The surface this nanobody covers is a helical stretch and an adjoining loop on a bacterial pyridoxamine 5'-phosphate oxidase N-terminal domain-containing protein. Every structure and outcome here is computed rather than measured, with effects on binding inferred from modelled complexes.

Target: MATLEMILNEAHTAVLATVDEKGRPHLRWMTPALIGGREGAVFAVTSPGFDKTRQLEKHPEVEWLFQTPLLDTVVMARGKINVLDNPSILAEVLESLGPYMHSFWRLQGEARDLVVLETIIEEAVCYWPLKGRKEVVSGW

Starting nanobody: EVQLVESGGGLVQAGGSLGLSCSASGLSVRDNSTGWYRQAPGKQREFVARIFPLDFKVYADTVKGRFTISRDNAKNTVYLQMNSLKPEDTAVYYCSSFVWGRGRYWGQGTLVTVSS

The predicted pose of the binder on its target:
Amino acid sequence: MATLEMILNEAHTAVLATVDEKGRPHLRWMTPALIGGREGAVFAVTSPGFDKTRQLEKHPEVEWLFQTPLLDTVVMARGKINVLDNPSILAEVLESLGPYMHSFWRLQGEARDLVVLETIIEEAVCYWPLKGRKEVVSGW
Amino acid sequence: EVQLVESGGGLVQAGGSLGLSCSASGLSVRDNSTGWYRQAPGKQREFVARIFPLDFKVYADTVKGRFTISRDNAKNTVYLQMNSLKPEDTAVYYCSSFVWGRGRYWGQGTLVTVSS
Repeated sequence: MATLEMILNEAHTAVLATVDEKGRPHLRWMTPALIGGREGAVFAVTSPGFDKTRQLEKHPEVEWLFQTPLLDTVVMARGKINVLDNPSILAEVLESLGPYMHSFWRLQGEARDLVVLETIIEEAVCYWPLKGRKEVVSGW
Repeated sequence: EVQLVESGGGLVQAGGSLGLSCSASGLSVRDNSTGWYRQAPGKQREFVARIFPLDFKVYADTVKGRFTISRDNAKNTVYLQMNSLKPEDTAVYYCSSFVWGRGRYWGQGTLVTVSS
């Protein structure tokens, strides 16, 4: 989706919402990526053994919030998330992060067993808040 | 102009070792990811290993523990040390670099044959 690509080129971060085992929501900042040839999905990298991996096995329904820094374009995308242990896909995600991979890696430090989070987008809402405009997108 | 030149391929007996080199020009292996893919006859090309800036490395499960990727920034060269080789490792090995904003580049490949 071209709107997401535009936002990520400008902002490079987004918020991921997940639900834990007790049905409570959790938010965190992530550095997501889009991969050519894998349309309809949003990718991110995280370390295994964090509580979010366990939460996702039980409750894969998630929502992403993407925004430009000045909030002139906002996308909310919901879907189902998969945790992938696939080195080839991991390499592709890291390539797609480009120069921002170095910042991510420094924050993760010694994480050697990274996993890929793949969100299959089911529905997205695009907002242009300063223009009062909204578009719902489904069916990738 | 980007060029990647592989060397080090050859014939080796099962259980043996072989070292591959990928010499790059027109890009920096310090600043870009460089790795190895392989293609056996009649099969699709598959990921082997890749080294990223700051020495982060990713290996395919089939080679983890047997293959080691490394880099010499002064020589602008990436290496693949292949130990405990199996007949299933027989393939043409391709060096590949990805340069953010420019795309992916490939070498011509070097043949590795592992005999039983």

Residues are numbered sequentially along each chain, without an antibody numbering scheme. At the start, the binder's framework F47 and CDR2 residues F52, F56 and V58 cover a largely nonpolar target patch that includes P87, L90, A91, L94 and W105. The binder's R50, F98 and R104 meet the target's E95, while its W100 lies against the target's G98 and P99.

Does L54E strengthen or weaken the complex with the target?

Prediction: It strengthens it. The CDR2 leucine only grazes the target's W105. Glutamate instead packs against and hydrogen-bonds to the target's H102 and forms a salt bridge with its R106. The gain plausibly comes from giving an underused side chain polar partners. L54E is carried forward.

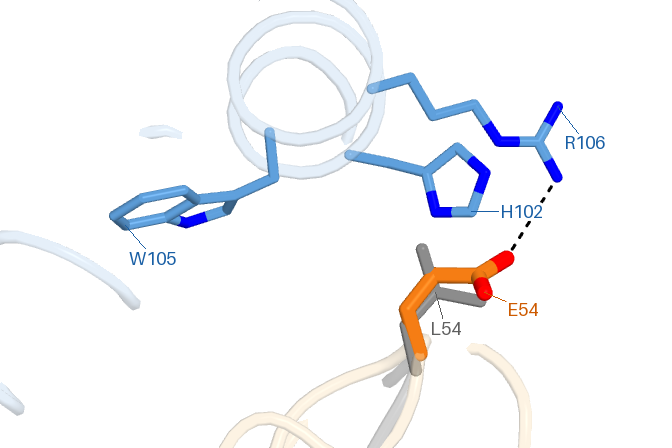
L54E beside the target's H102, W105 and R106, with the old side chain gray, the new one orange and target residues blue. Here and below, any dashes link polar atoms that lie close in one sampled model; only those that persist from model to model count as bonds in the text.

Good or bad for binding: R102G?

Prediction: Neither good nor bad. This CDR3 position has no consistent target contact as arginine or glycine. The binder's W100 picks up packing against the target's S96, to no evident benefit, and the mutation is set aside.

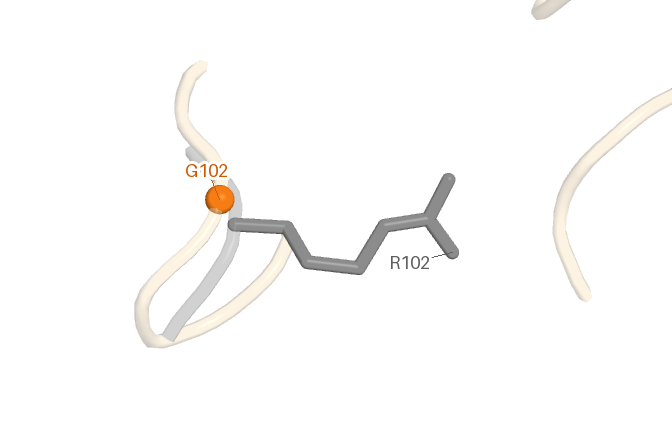
R102G, with no target residue close enough to draw.

Verdict on R50Y/E54N/F56Y/R104D?

Prediction: Strongly detrimental. The variant cannot be placed on the target with confidence, so its contacts are unknown. It removes both arginines that pair with the target's E95 and the glutamate that pairs with its R106, and alters a CDR2 ring lying on its L94 and L114. Aspartate might also repel E95, but no single mutation can be blamed. None is kept.

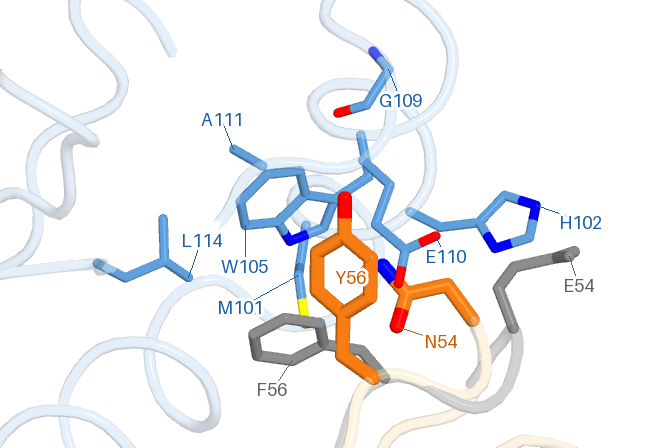
F56Y and E54N laid onto the earlier design's pose, near target residues including H102, W105 and L114.

Quick sanity check on R50T: gain, loss, or wash?

Prediction: A gain. The CDR2 arginine packs against the target's E95 and forms a salt bridge with it, whereas threonine hardly reaches it. Meanwhile the binder's S33 gains a hydrogen bond to E95, and its D61 packs against the target's P87. Perhaps the shorter side chain lets the surfaces settle together, with the binder's R104 still available to balance the charge. R50T joins L54E.

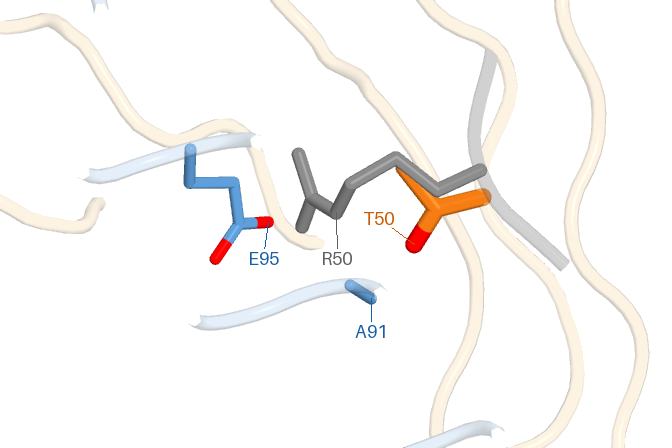
R50T beside the target's A91 and E95.

Would G103E outcompete the best design so far for the target?

Prediction: Plausibly not; they look evenly matched. Neither glycine nor glutamate at this CDR3 position holds a contact with the target. The binder's W100 again adds packing against the target's S96 without a clear advantage. Glycine stays.

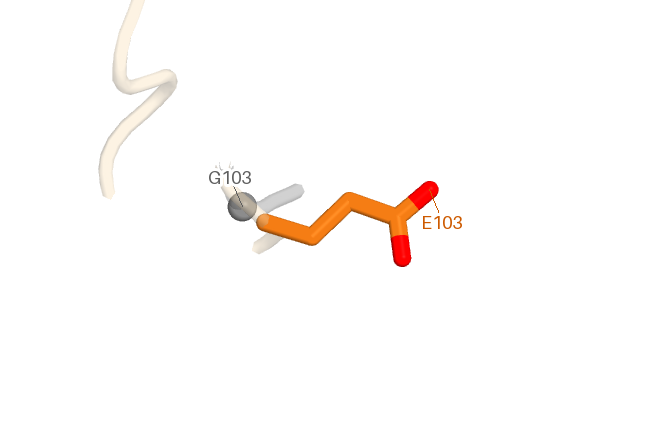
G103E, with no target residue within drawing range.

With S33T/F52W/E54H/Y59K, is binding to the target tightened or loosened?

Prediction: Much loosened, by the look of it. In CDR1, threonine loses serine's hydrogen bond to the target's E95. In CDR2, tryptophan at 52 keeps the target's A91, L94 and M101 but trades E95 for W105. The binder's E54, which in the current model packs against W105, becomes a histidine that only brushes it and H102. Position 59 skims the target's P87 either way. Poorer engagement of E95 may contribute, though the mutations cannot be separated. All are dropped.

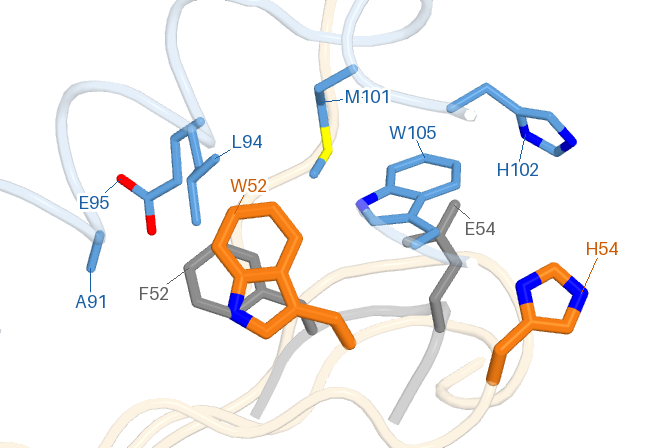
F52W and E54H among the target's A91, L94, E95, M101, H102 and W105.

Does Y59N strengthen or weaken the complex?

Prediction: It does neither. Tyrosine and asparagine both make only glancing contact with the target's P87, which suggests that this CDR2 ring contributes little. The best design so far stands.

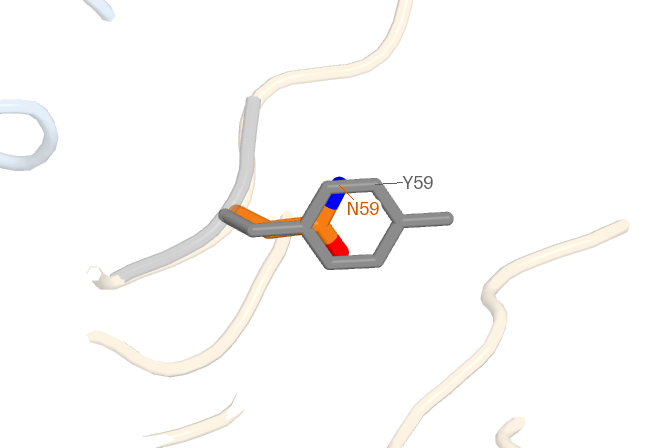
Y59N, with no target residue near enough to show.

Is F56Y good or bad for binding?

Prediction: Neither. Tyrosine preserves phenylalanine's packing against the target's L94, W105 and L114, and adds A111. The hydroxyl seems tolerated but unrewarded, so this mutation alone is unlikely to explain the large loss with R50Y/E54N/F56Y/R104D. Phenylalanine stays.

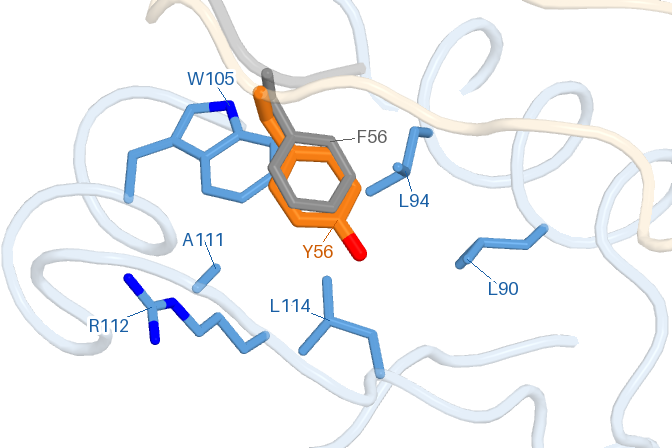
F56Y beside target residues including L94, W105, A111 and L114.

What is the verdict on E54I?

Prediction: Neutral. Glutamate and isoleucine both pack against the target's W105. The polar contacts that accompanied L54E are no longer seen in the best design so far, which may be why losing the charge costs nothing evident. A side chain's value can depend on the rest of the design. E54 remains.

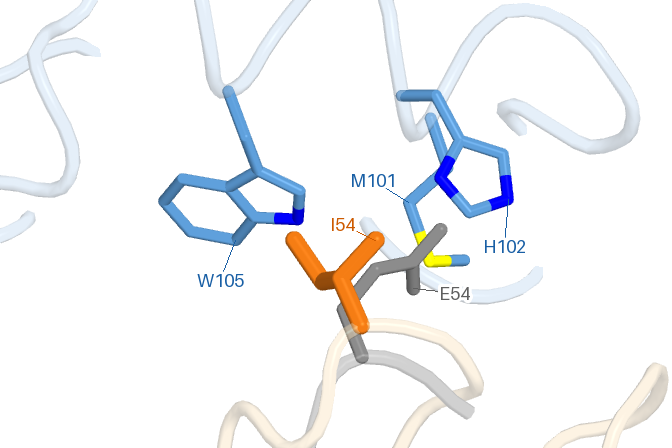
E54I beside the target's M101, H102 and W105.

A quick check on R30E/K57I/W100Y/R102G: gain, loss, or wash?

Prediction: A gain. Binder positions 30 in CDR1, 57 in CDR2 and 102 in CDR3 have no lasting target contact before or after. At binder position 100, tryptophan hydrogen-bonds to the backbone of the target's S96 and packs against its G98, P99 and Y100. Tyrosine gives up that bond but lies along the whole target stretch from S96 to Y100. The binder's S33 also loses its bond to the target's E95.

Broader packing is a tempting explanation, but W100Y is not tested alone, and the other mutations make the binder less positively charged. All four are carried forward together.

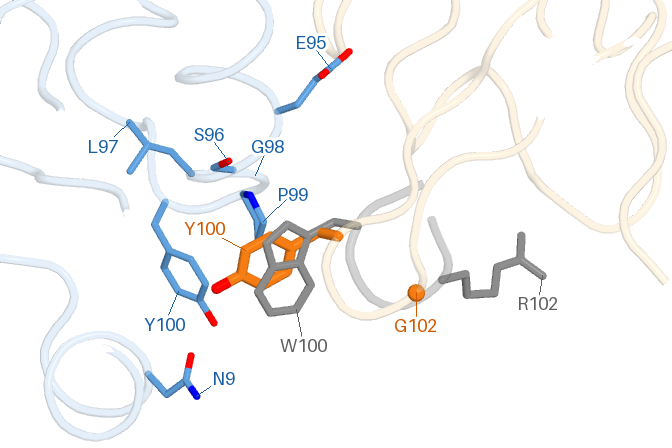
W100Y and R102G, with the target's N9 and its stretch from E95 to Y100.

Would R104Y outcompete the best design so far?

Prediction: No, plausibly it would lose. The CDR3 arginine forms a salt bridge with the target's E95. Tyrosine still packs against that glutamate and hydrogen-bonds to it, but a neutral hydroxyl appears to be a poor substitute for a positive charge. Arginine stays.

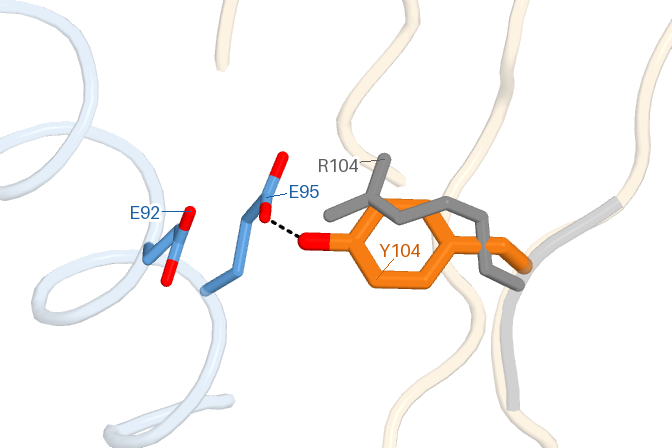
R104Y beside the target's E92 and E95.

Does F56L tighten or loosen binding?

Prediction: Seemingly neither. Phenylalanine here rests on the target's L94, W105, R112 and L114. Leucine keeps L94 and otherwise settles against L107, Q108 and A111. Together with F56Y, this suggests that the site accepts hydrophobic bulk in several shapes. The mutation is not adopted.

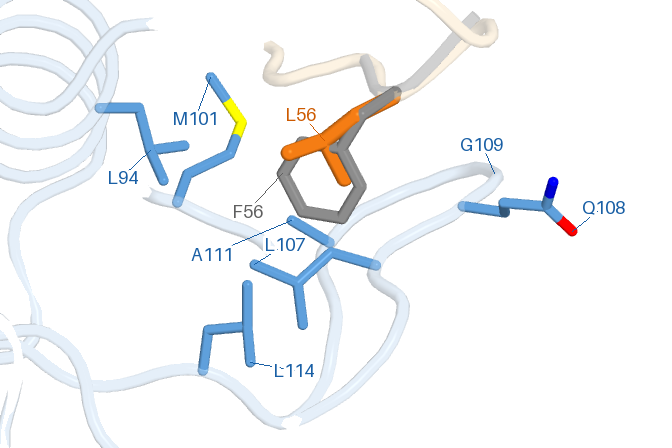
F56L beside target residues including L94, L107, Q108 and A111.

Does P53M strengthen or weaken the complex?

Prediction: It does neither. The CDR2 proline just brushes the target's W105. Methionine reaches the target's P99 and H102, and the binder's F56 gains contact with the target's M101. The contacts do not explain why this extra packing brings no benefit. Proline stays.

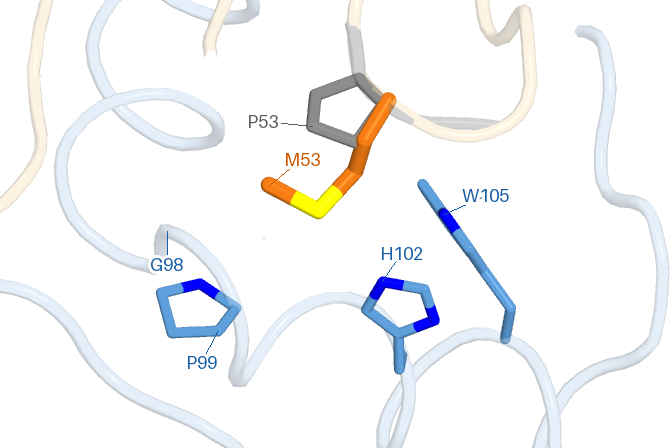
P53M beside the target's G98, P99, H102 and W105.

Good or bad for binding: F52S?

Prediction: Bad. Phenylalanine packs against the target's A91, L94 and E95, while serine maintains no contact at all. A small polar side chain probably leaves this nonpolar face of the helix poorly covered. F52 is retained.

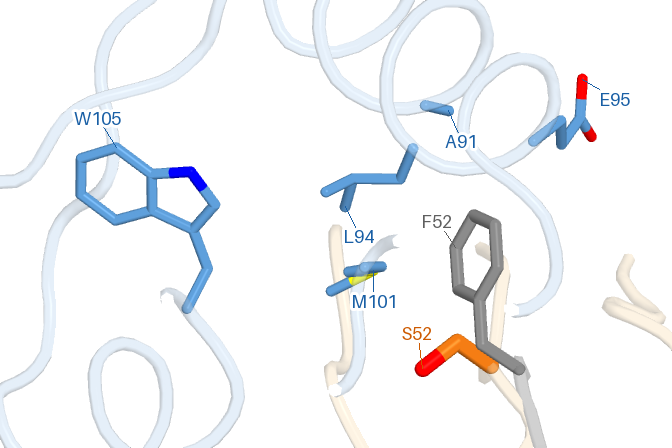
F52S beside target residues including A91, L94 and E95.

Verdict on F52Y/F98I/Y100F/R104L?

Prediction: Strongly detrimental. No reliable bound arrangement emerges, so new contacts cannot be described. The binder's F52, F98 and R104 all meet the target's E95 beforehand, and its Y100 covers the adjoining stretch. Losing the salt bridge fits the result of R104Y, but the other mutations may share responsibility. The variant is discarded.

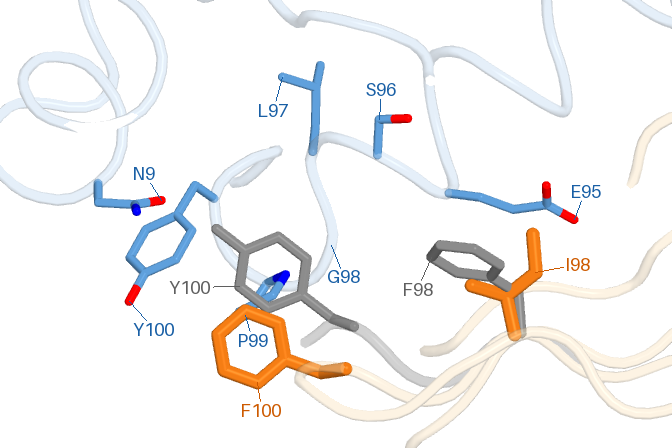
Y100F and F98I laid onto the earlier design's pose, near the target's N9 and E95 through Y100.

And R104N: gain, loss, or wash?

Prediction: A loss. Short, uncharged asparagine gives up the salt bridge and makes no sustained target contact. Since tyrosine reaches the target's E95 and also fares worse, the positive charge seems to matter as well as the reach. Arginine stays.

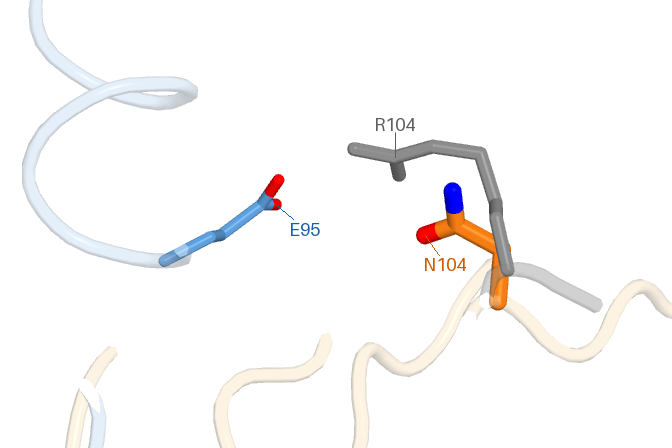
R104N beside the target's E95.

The best design overall carries R30E/R50T/L54E/K57I/W100Y/R102G. It is predicted to bind far better than the starting nanobody, although confidence in its modelled interface is only moderate.

Final nanobody: EVQLVESGGGLVQAGGSLGLSCSASGLSVEDNSTGWYRQAPGKQREFVATIFPEDFIVYADTVKGRFTISRDNAKNTVYLQMNSLKPEDTAVYYCSSFVYGGGRYWGQGTLVTVSS

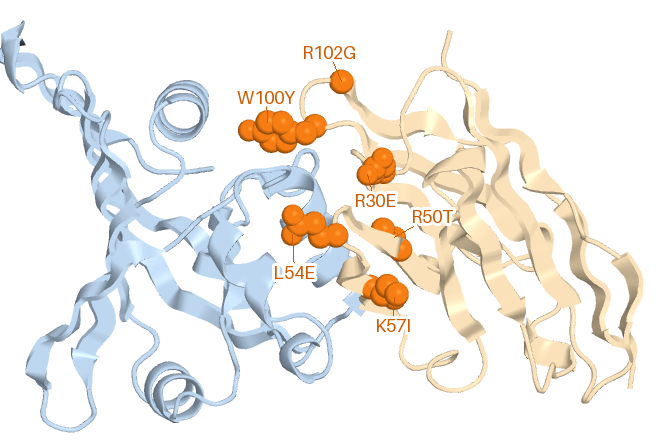
The whole final complex, with the target pale blue, the binder pale orange and side chains that differ from the start shown as orange spheres.

What, then, does this target want from a binder? The predictions favor hydrophobic cover along its helix, with the binder's F52 over A91 and L94, and phenylalanine, tyrosine or leucine at binder position 56 beside L94. The binder's F47 and V58 cover the region around the target's P87, and its F98 rests on E95, though none of these is varied alone. Arginine is favored at binder position 104 as the charged partner of E95, while at 50 a small threonine does better than another arginine. Tyrosine at binder position 100 lies along the target's S96 to Y100, with support only from a combined variant.

Binder position 54 accepts glutamate or isoleucine in the later setting, and the single mutations tried at 53, 59, 102 and 103 make little difference. The predictions argue against shrinking F52 to a polar stub, removing the charge at 104, or replacing several of the side chains around the target's E95 at once.